The binder covers a patch of lactoylglutathione lyase, a Bacteroidota enzyme, where several strands, a proline-glycine loop and a short helix lie together. The patch mixes nonpolar side chains with polar groups available for hydrogen bonding. All structures and outcomes here are model predictions, and experiments might show different effects on binding.

Target sequence: METVEFILYVSDQVLSTEFYEKLFNLTPSLNVPGMTEFNLSETVKLGLMPESGISNILCPVMPHPKIAHGIPRCELYLKLTNPADYLERGIQLGGKNISELQARDWGDIVGYIADLDGHVIAFAGNSNS

Starting binder, a 65-residue minibinder: MSREELIDQGRANLAKLFAQQKPSKQQIERVMAHHFGSFDPEEYEEVEAIFRATIAELEAERAAQ

Modelled complex:
Amino acid sequence: METVEFILYVSDQVLSTEFYEKLFNLTPSLNVPGMTEFNLSETVKLGLMPESGISNILCPVMPHPKIAHGIPRCELYLKLTNPADYLERGIQLGGKNISELQARDWGDIVGYIADLDGHVIAFAGNSNS
Amino acid sequence: MSREELIDQGRANLAKLFAQQKPSKQQIERVMAHHFGSFDPEEYEEVEAIFRATIAELEAERAAQ
Repeated sequence: METVEFILYVSDQVLSTEFYEKLFNLTPSLNVPGMTEFNLSETVKLGLMPESGISNILCPVMPHPKIAHGIPRCELYLKLTNPADYLERGIQLGGKNISELQARDWGDIVGYIADLDGHVIAFAGNSNS
Repeated sequence: MSREELIDQGRANLAKLFAQQKPSKQQIERVMAHHFGSFDPEEYEEVEAIFRATIAELEAERAAQ
């Protein structure tokens, strides 16, 4: 496996693209109606795809993704040098504050938000940084 | 929106995709899937053929540059 792409299904591609552009201070590597991509690293991409587009592939075998709005099934766990800045920025961009930064039993200091569709994002750093 | 306008919208979006970078096959398929939602499943074979003809033209244009 050389590349991993995490694709979030979103209700509003334009609003979600703006959210992640500003959250990460990144320009999309691809941005057309139907698909937005960001390079998070050399081997990791974040994709944003409208729920309506992916439903044409997954339905009717799978339910339409819109019914899962706000239901936490996974998270983006991001190890960062400045997690407090990202957490504050995500909330200011309209993310839902779930948990402030706090030391966790596994050794990281972690805070959590939900994005515009309820996708959970963890902002993590070392507890002594 | 008419059938022709919806097809033209998809063709324009494919051109936009190719203008940003040389797209992967996965990126092409996801953009096409976005546009298939505007059509009935009976139309998919014909619409896909139109979009794939457009993709072939865009690939040829890139190769000629």

From the binder's first helix, N13, K16, L17 and Q20 meet the target's L30–P33 stretch, while its second helix reaches M35, M49 and the target helix. Each trial mutates the parent sequence, the best design up to that point.

In trial 1, G37S gives no predicted gain or loss in binding, and the parent sequence stands. G37, in the binder's second helix, only grazes target N56, whereas serine adds a small polar side chain that rests against target S52. Binder Y44 also gains a hydrogen bond to target N56, but these additions bring no clear benefit.

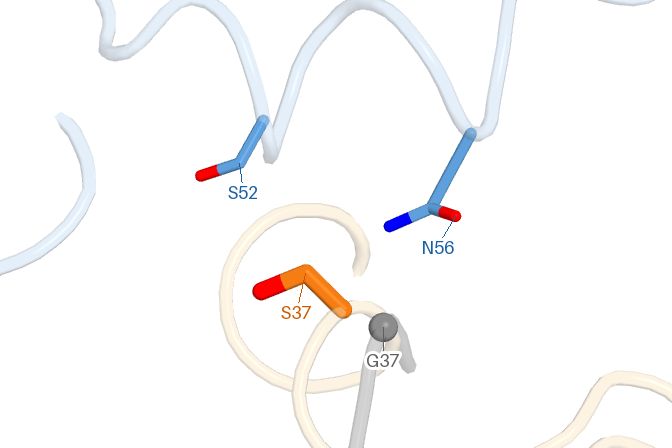
G37S near target S52 and N56, with the old side chain in gray, the new one in orange and target residues in blue. Throughout, dashed lines are the polar contacts of just the one model drawn; the discussion ignores those that don't recur across predictions.

In trial 2, the L17F+Q20A+F36M variant is modelled as a weaker binder and is set aside. No reliable binding geometry emerges. In the parent sequence, L17 lies against target L30 and V32, Q20 contacts L30 and hydrogen-bonds to the target N31 backbone, and F36 only brushes target N56. Alanine cannot make that bond and phenylalanine may crowd the site, but the effects cannot be separated.

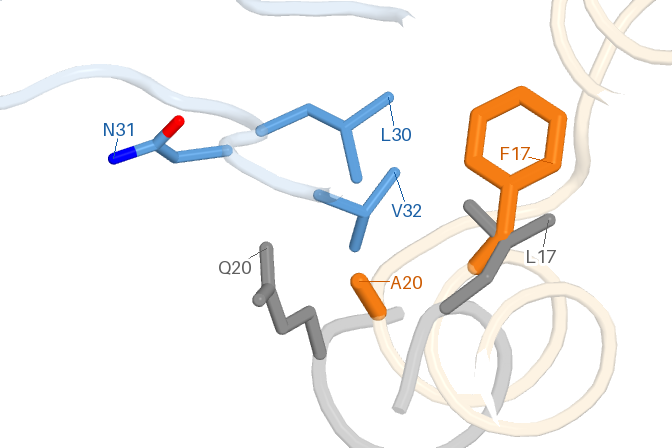
L17F and Q20A beside target L30, N31 and V32.

In trial 3, H34E is expected to gain affinity and becomes the parent sequence. The histidine, in the second helix, sits against target P33 and G34. Glutamate contacts target G34 and P50 and hydrogen-bonds to S52 and the G53 backbone. A carboxylate suits the start of a helix, where backbone NH groups lack partners. This probably outweighs the loss of binder N13's hydrogen bond to the target P33 backbone.

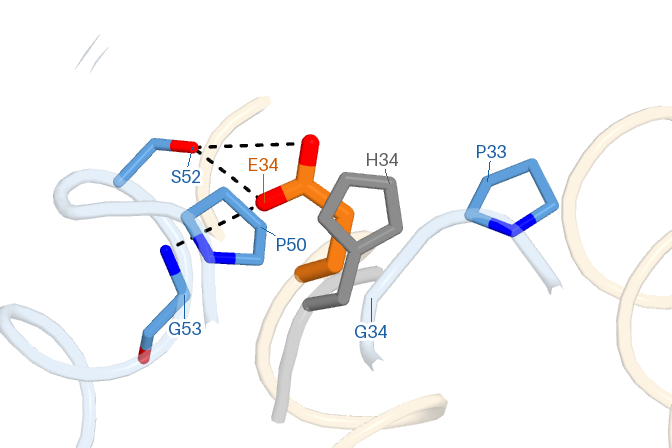
H34E with target P33, G34, P50, S52 and G53.

In trial 4, R30E is predicted to bind far worse than the parent sequence and is rejected. R30, in the second helix, lies against target M35 and M49, while the variant cannot be placed with confidence. Glutamate shortens the side chain and reverses its charge, plausibly a poor match for methionines and for the target's acidic E5 and E37.

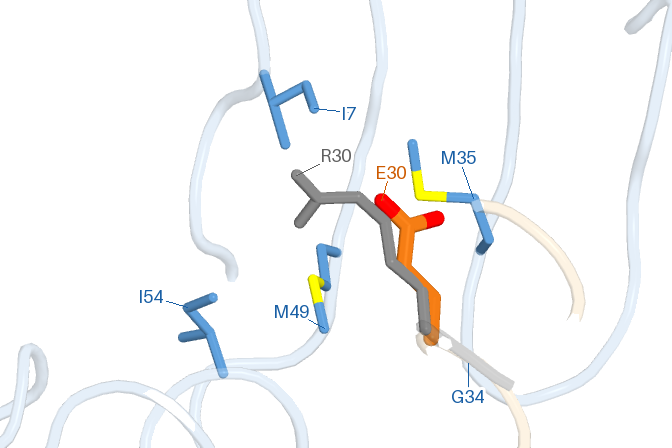
R30E, laid onto the earlier design's pose, with target I7, G34, M35, M49 and I54.

In trial 5, R30Q looks like a large downgrade in computed binding and is discarded. Again no dependable complex forms. Because glutamine is neutral, an added negative charge cannot be the whole problem at this position. Arginine's reach across target M35 and M49, its positive charge, or both seem to matter.

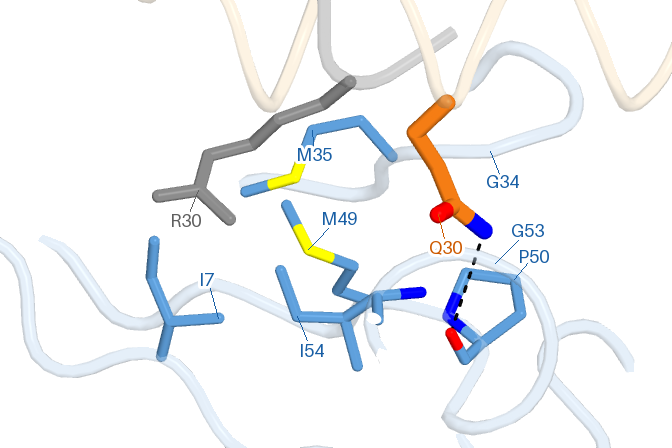
R30Q among target G34, M35, M49, P50 and I54.

In trial 6, our model suggests that G37S, now alongside E34, enhances recognition of the target, and it is carried forward. Serine again trades a marginal contact with target N56 for packing against S52, and binder H35 gains contact with target P33. The contrast with trial 1 suggests that serine's value depends on E34, which also engages target S52.

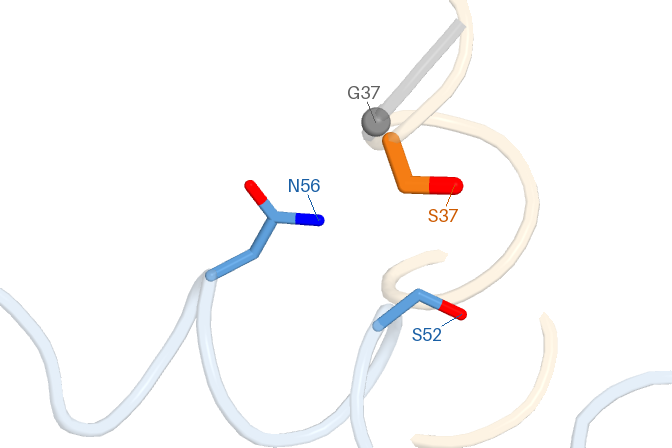
G37S beside target S52 and N56.

In trial 7, Q21I leaves predicted binding about level and is not adopted. Both side chains contact target L30 from the loop after the binder's first helix, so the more hydrophobic one offers no evident advantage. Binder R30 gains salt bridges to target E5 and E37, perhaps offset as binder Q27 loses target L30 and binder H35 loses target P33.

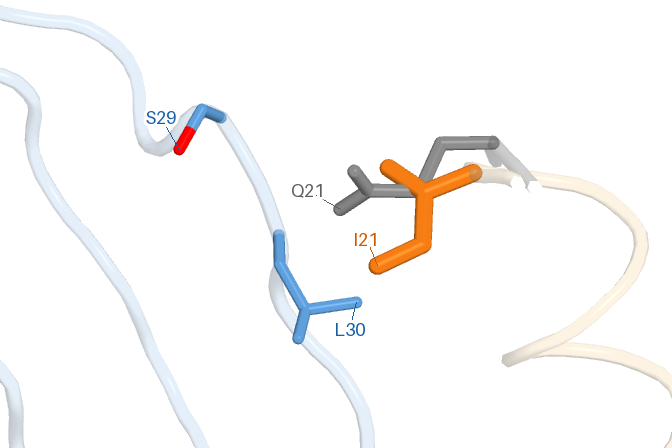
Q21I next to target S29 and L30.

In trial 8, the N13R variant is a much weaker binder in the model and is dropped. N13 rests against target P33, and with arginine the complex is no longer confidently placed. A long, charged side chain may fit poorly against this proline.

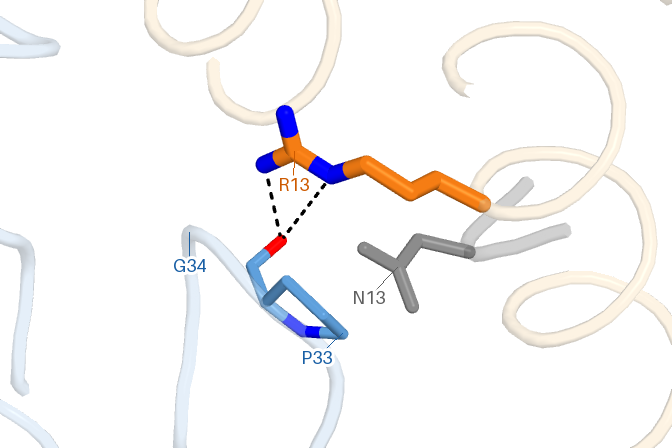
N13R near target P33 and G34.

In trial 9, K16Y+V31L+E34Q is expected to lose much affinity and is not kept. The variant has no well-defined pose. In the parent sequence, K16 skims target V32, V31 packs against it, and E34 bonds to target S52 and G53. Added bulk around V32 or removal of the carboxylate could each be responsible.

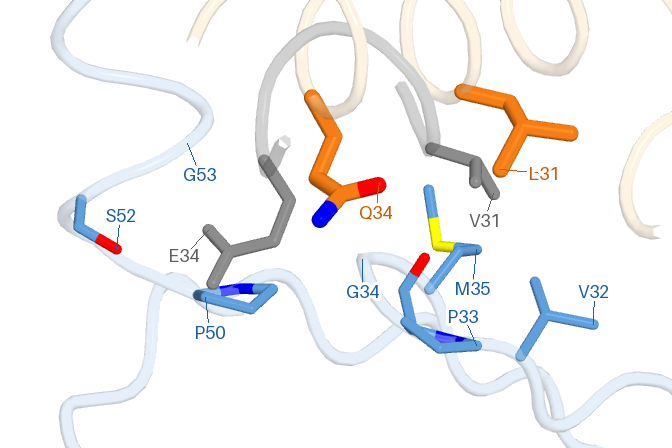
E34Q and V31L with target V32, P33, G34, S52 and G53.

In trial 10, K16L+Q27Y+R30Y is predicted to bind far worse than the parent sequence, which is retained. No trustworthy arrangement is found. Besides altering the lysine near target V32, it replaces Q27, which contacts target L30 and hydrogen-bonds to E37, and R30, which covers the target methionines. The earlier R30 results make that substitution a suspect, though it is not isolated here.

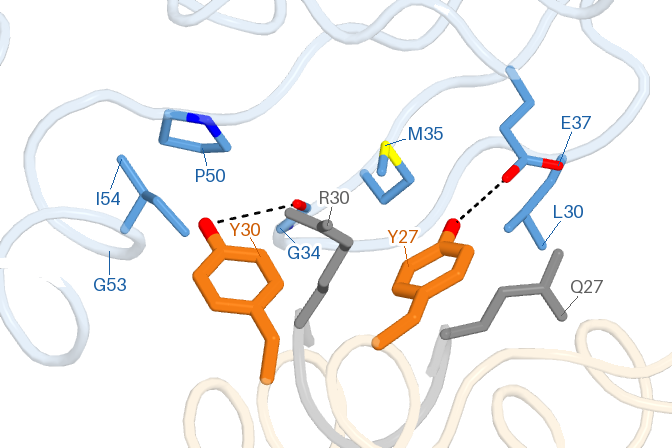
R30Y and Q27Y with target L30, M35, E37 and I54.

In trial 11, M1Q+K16L+H35Q looks like a large upgrade in computed binding and becomes the parent sequence. L16 packs against target V32, which lysine scarcely reached, a natural pairing of nonpolar side chains. Q35 replaces histidine's packing on target P33 with a hydrogen bond to its backbone. The binder's first residue makes no lasting contact in either form. Binder E34 adds packing on target P33 and G53, while binder S37 loses target S52. L16 and Q35 are both plausible contributors, but neither is tested alone.

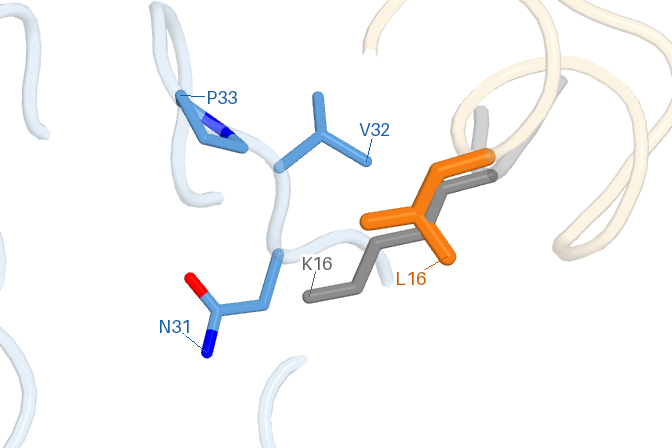
K16L beside target N31, V32 and P33.

In trial 12, our model suggests that V31N severely hinders recognition, and it is rejected. V31, in the second helix, meets target V32, and the variant adopts no reliable pose. Asparagine is similar in size but polar, so the loss probably reflects a need for nonpolar contact here.

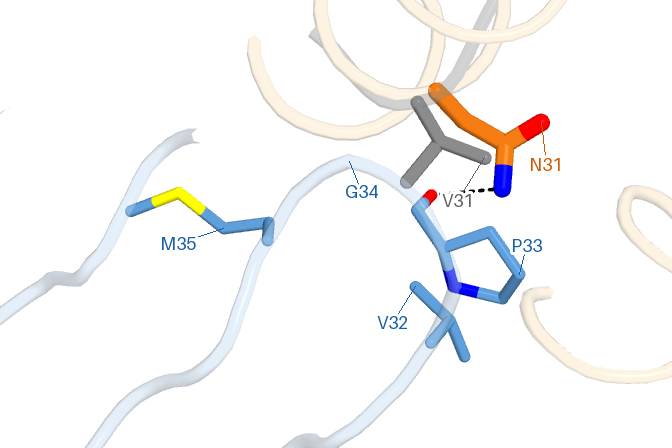
V31N with target V32, P33, G34 and M35.

In trial 13, R30V brings a large predicted loss of binding and is dropped. Valine still touches target M35 and M49, so the contacts alone do not explain the result. It lacks arginine's length and charge, and its branched side chain is less favorable in a helix.

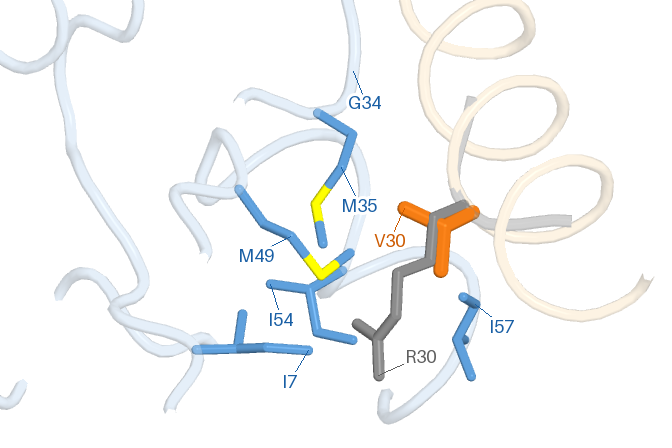
R30V among target I7, M35, M49, I54 and I57.

In trial 14, the modelled Q26T+A33V+F36L variant appears to be a weaker binder and is set aside. These second-helix mutations remove the faint contacts of Q26 with target E5 and I7 and of F36 with target N56. V33 still packs on target G53 and I57 but lacks alanine's backbone hydrogen bond to N56, perhaps because it holds the helices apart. Packing gained by binder S37 on target S52 and binder Y44 on target N56 does not compensate, and no single mutation can be blamed.

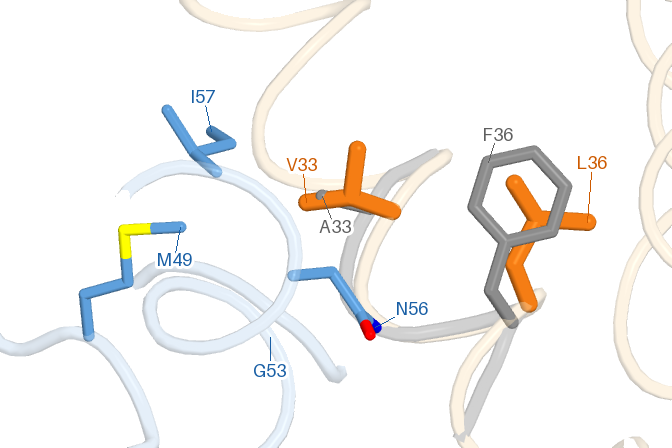
A33V and F36L near target M49, G53, N56 and I57.

In trial 15, R30I is expected to lose affinity and is not adopted. Isoleucine keeps the contacts with target M35 and M49 and costs less than valine, possibly because it offers more nonpolar surface. Covering the methionines still seems insufficient to replace arginine.

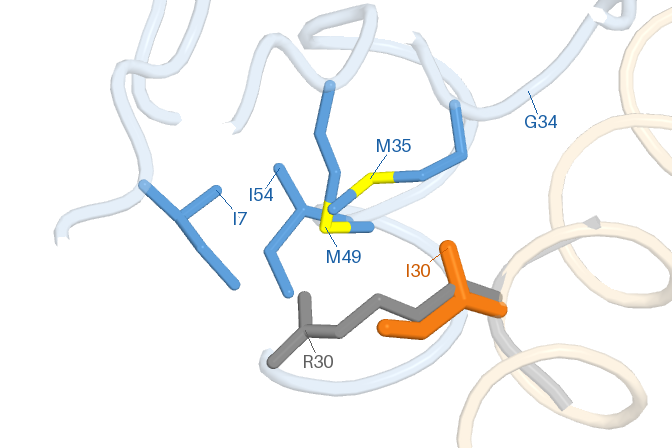
R30I with target I7, G34, M35, M49 and I54.

In trial 16, the reversion E34H is predicted to bind far worse than the parent sequence and is discarded. Histidine touches target P33, G34 and P50 but forfeits the hydrogen bonds to S52 and G53. Binder V31 also leaves target V32, and binder Q35 and Y44 lose their bonds to target P33 and N56. This suggests that glutamate helps seat the surrounding interface.

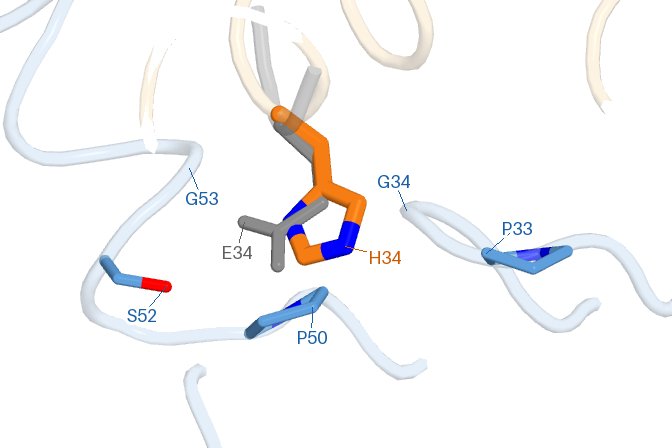
E34H with target P33, G34, P50, S52 and G53.

In trial 17, L17G looks like a major downgrade in computed binding and is rejected. The model cannot settle on a complex. Glycine removes the side chain that spans target L30 and V32 and may also loosen the binder's first helix.

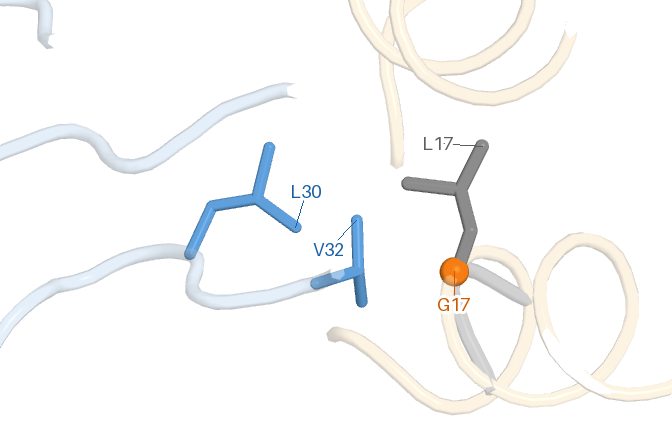
L17G, laid onto the earlier design's pose, beside target L30 and V32.

In trial 18, our model suggests that A33K greatly impairs recognition, and the parent sequence stands. A33 fits against target G53 and I57 and bonds through its backbone to N56, whereas the variant has no credible pose. Lysine is probably too large for this close approach between helices.

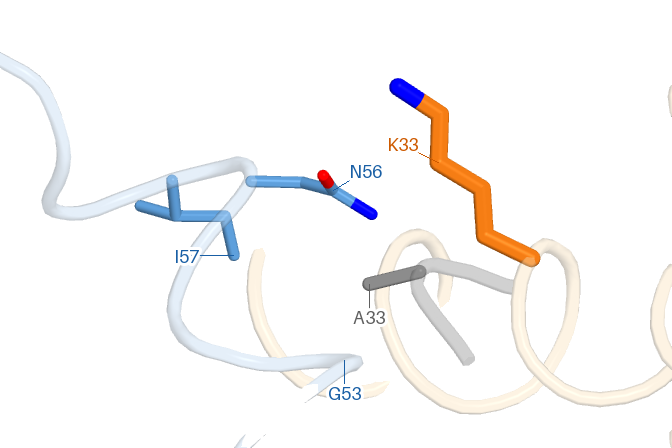
A33K near target G53, N56 and I57.

The best design is that of trial 11, carrying M1Q+K16L+H34E+H35Q+G37S. It is predicted to bind far better than the starting binder, with a confidently modelled interface.

Final sequence: QSREELIDQGRANLALLFAQQKPSKQQIERVMAEQFSSFDPEEYEEVEAIFRATIAELEAERAAQ

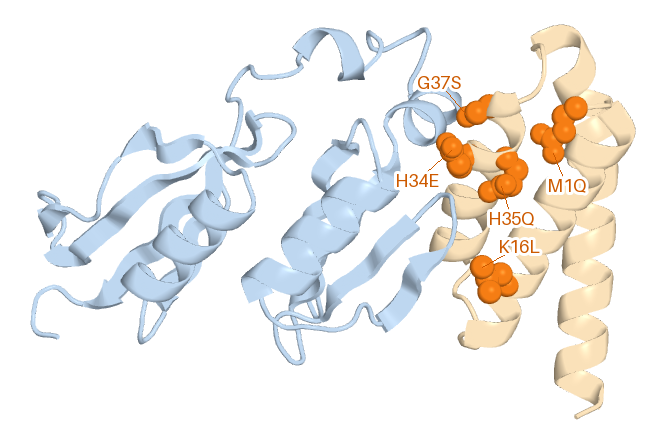
The whole final complex, with the target in pale blue, the binder in pale orange and side chains that differ from the start as orange spheres.

Against this target, the predictions favor aliphatic side chains around target L30 and V32, supplied by binder L17 and V31 and, less certainly, L16. They favor glutamate at binder position 34 to bond with target S52 and G53, arginine at 30 across target M35 and M49, and a small residue at 33 against the target helix. Binder Q20, Q21, Q27, Q35 and Y44 add hydrogen bonds to target N31, S29, E37, P33 and N56, respectively, although their separate value is not established. Serine at 37 appears helpful once E34 is present. The predictions argue against replacing binder R30, returning to histidine at 34, placing long charged side chains at 13 or 33, making 31 polar, or removing the side chain at 17.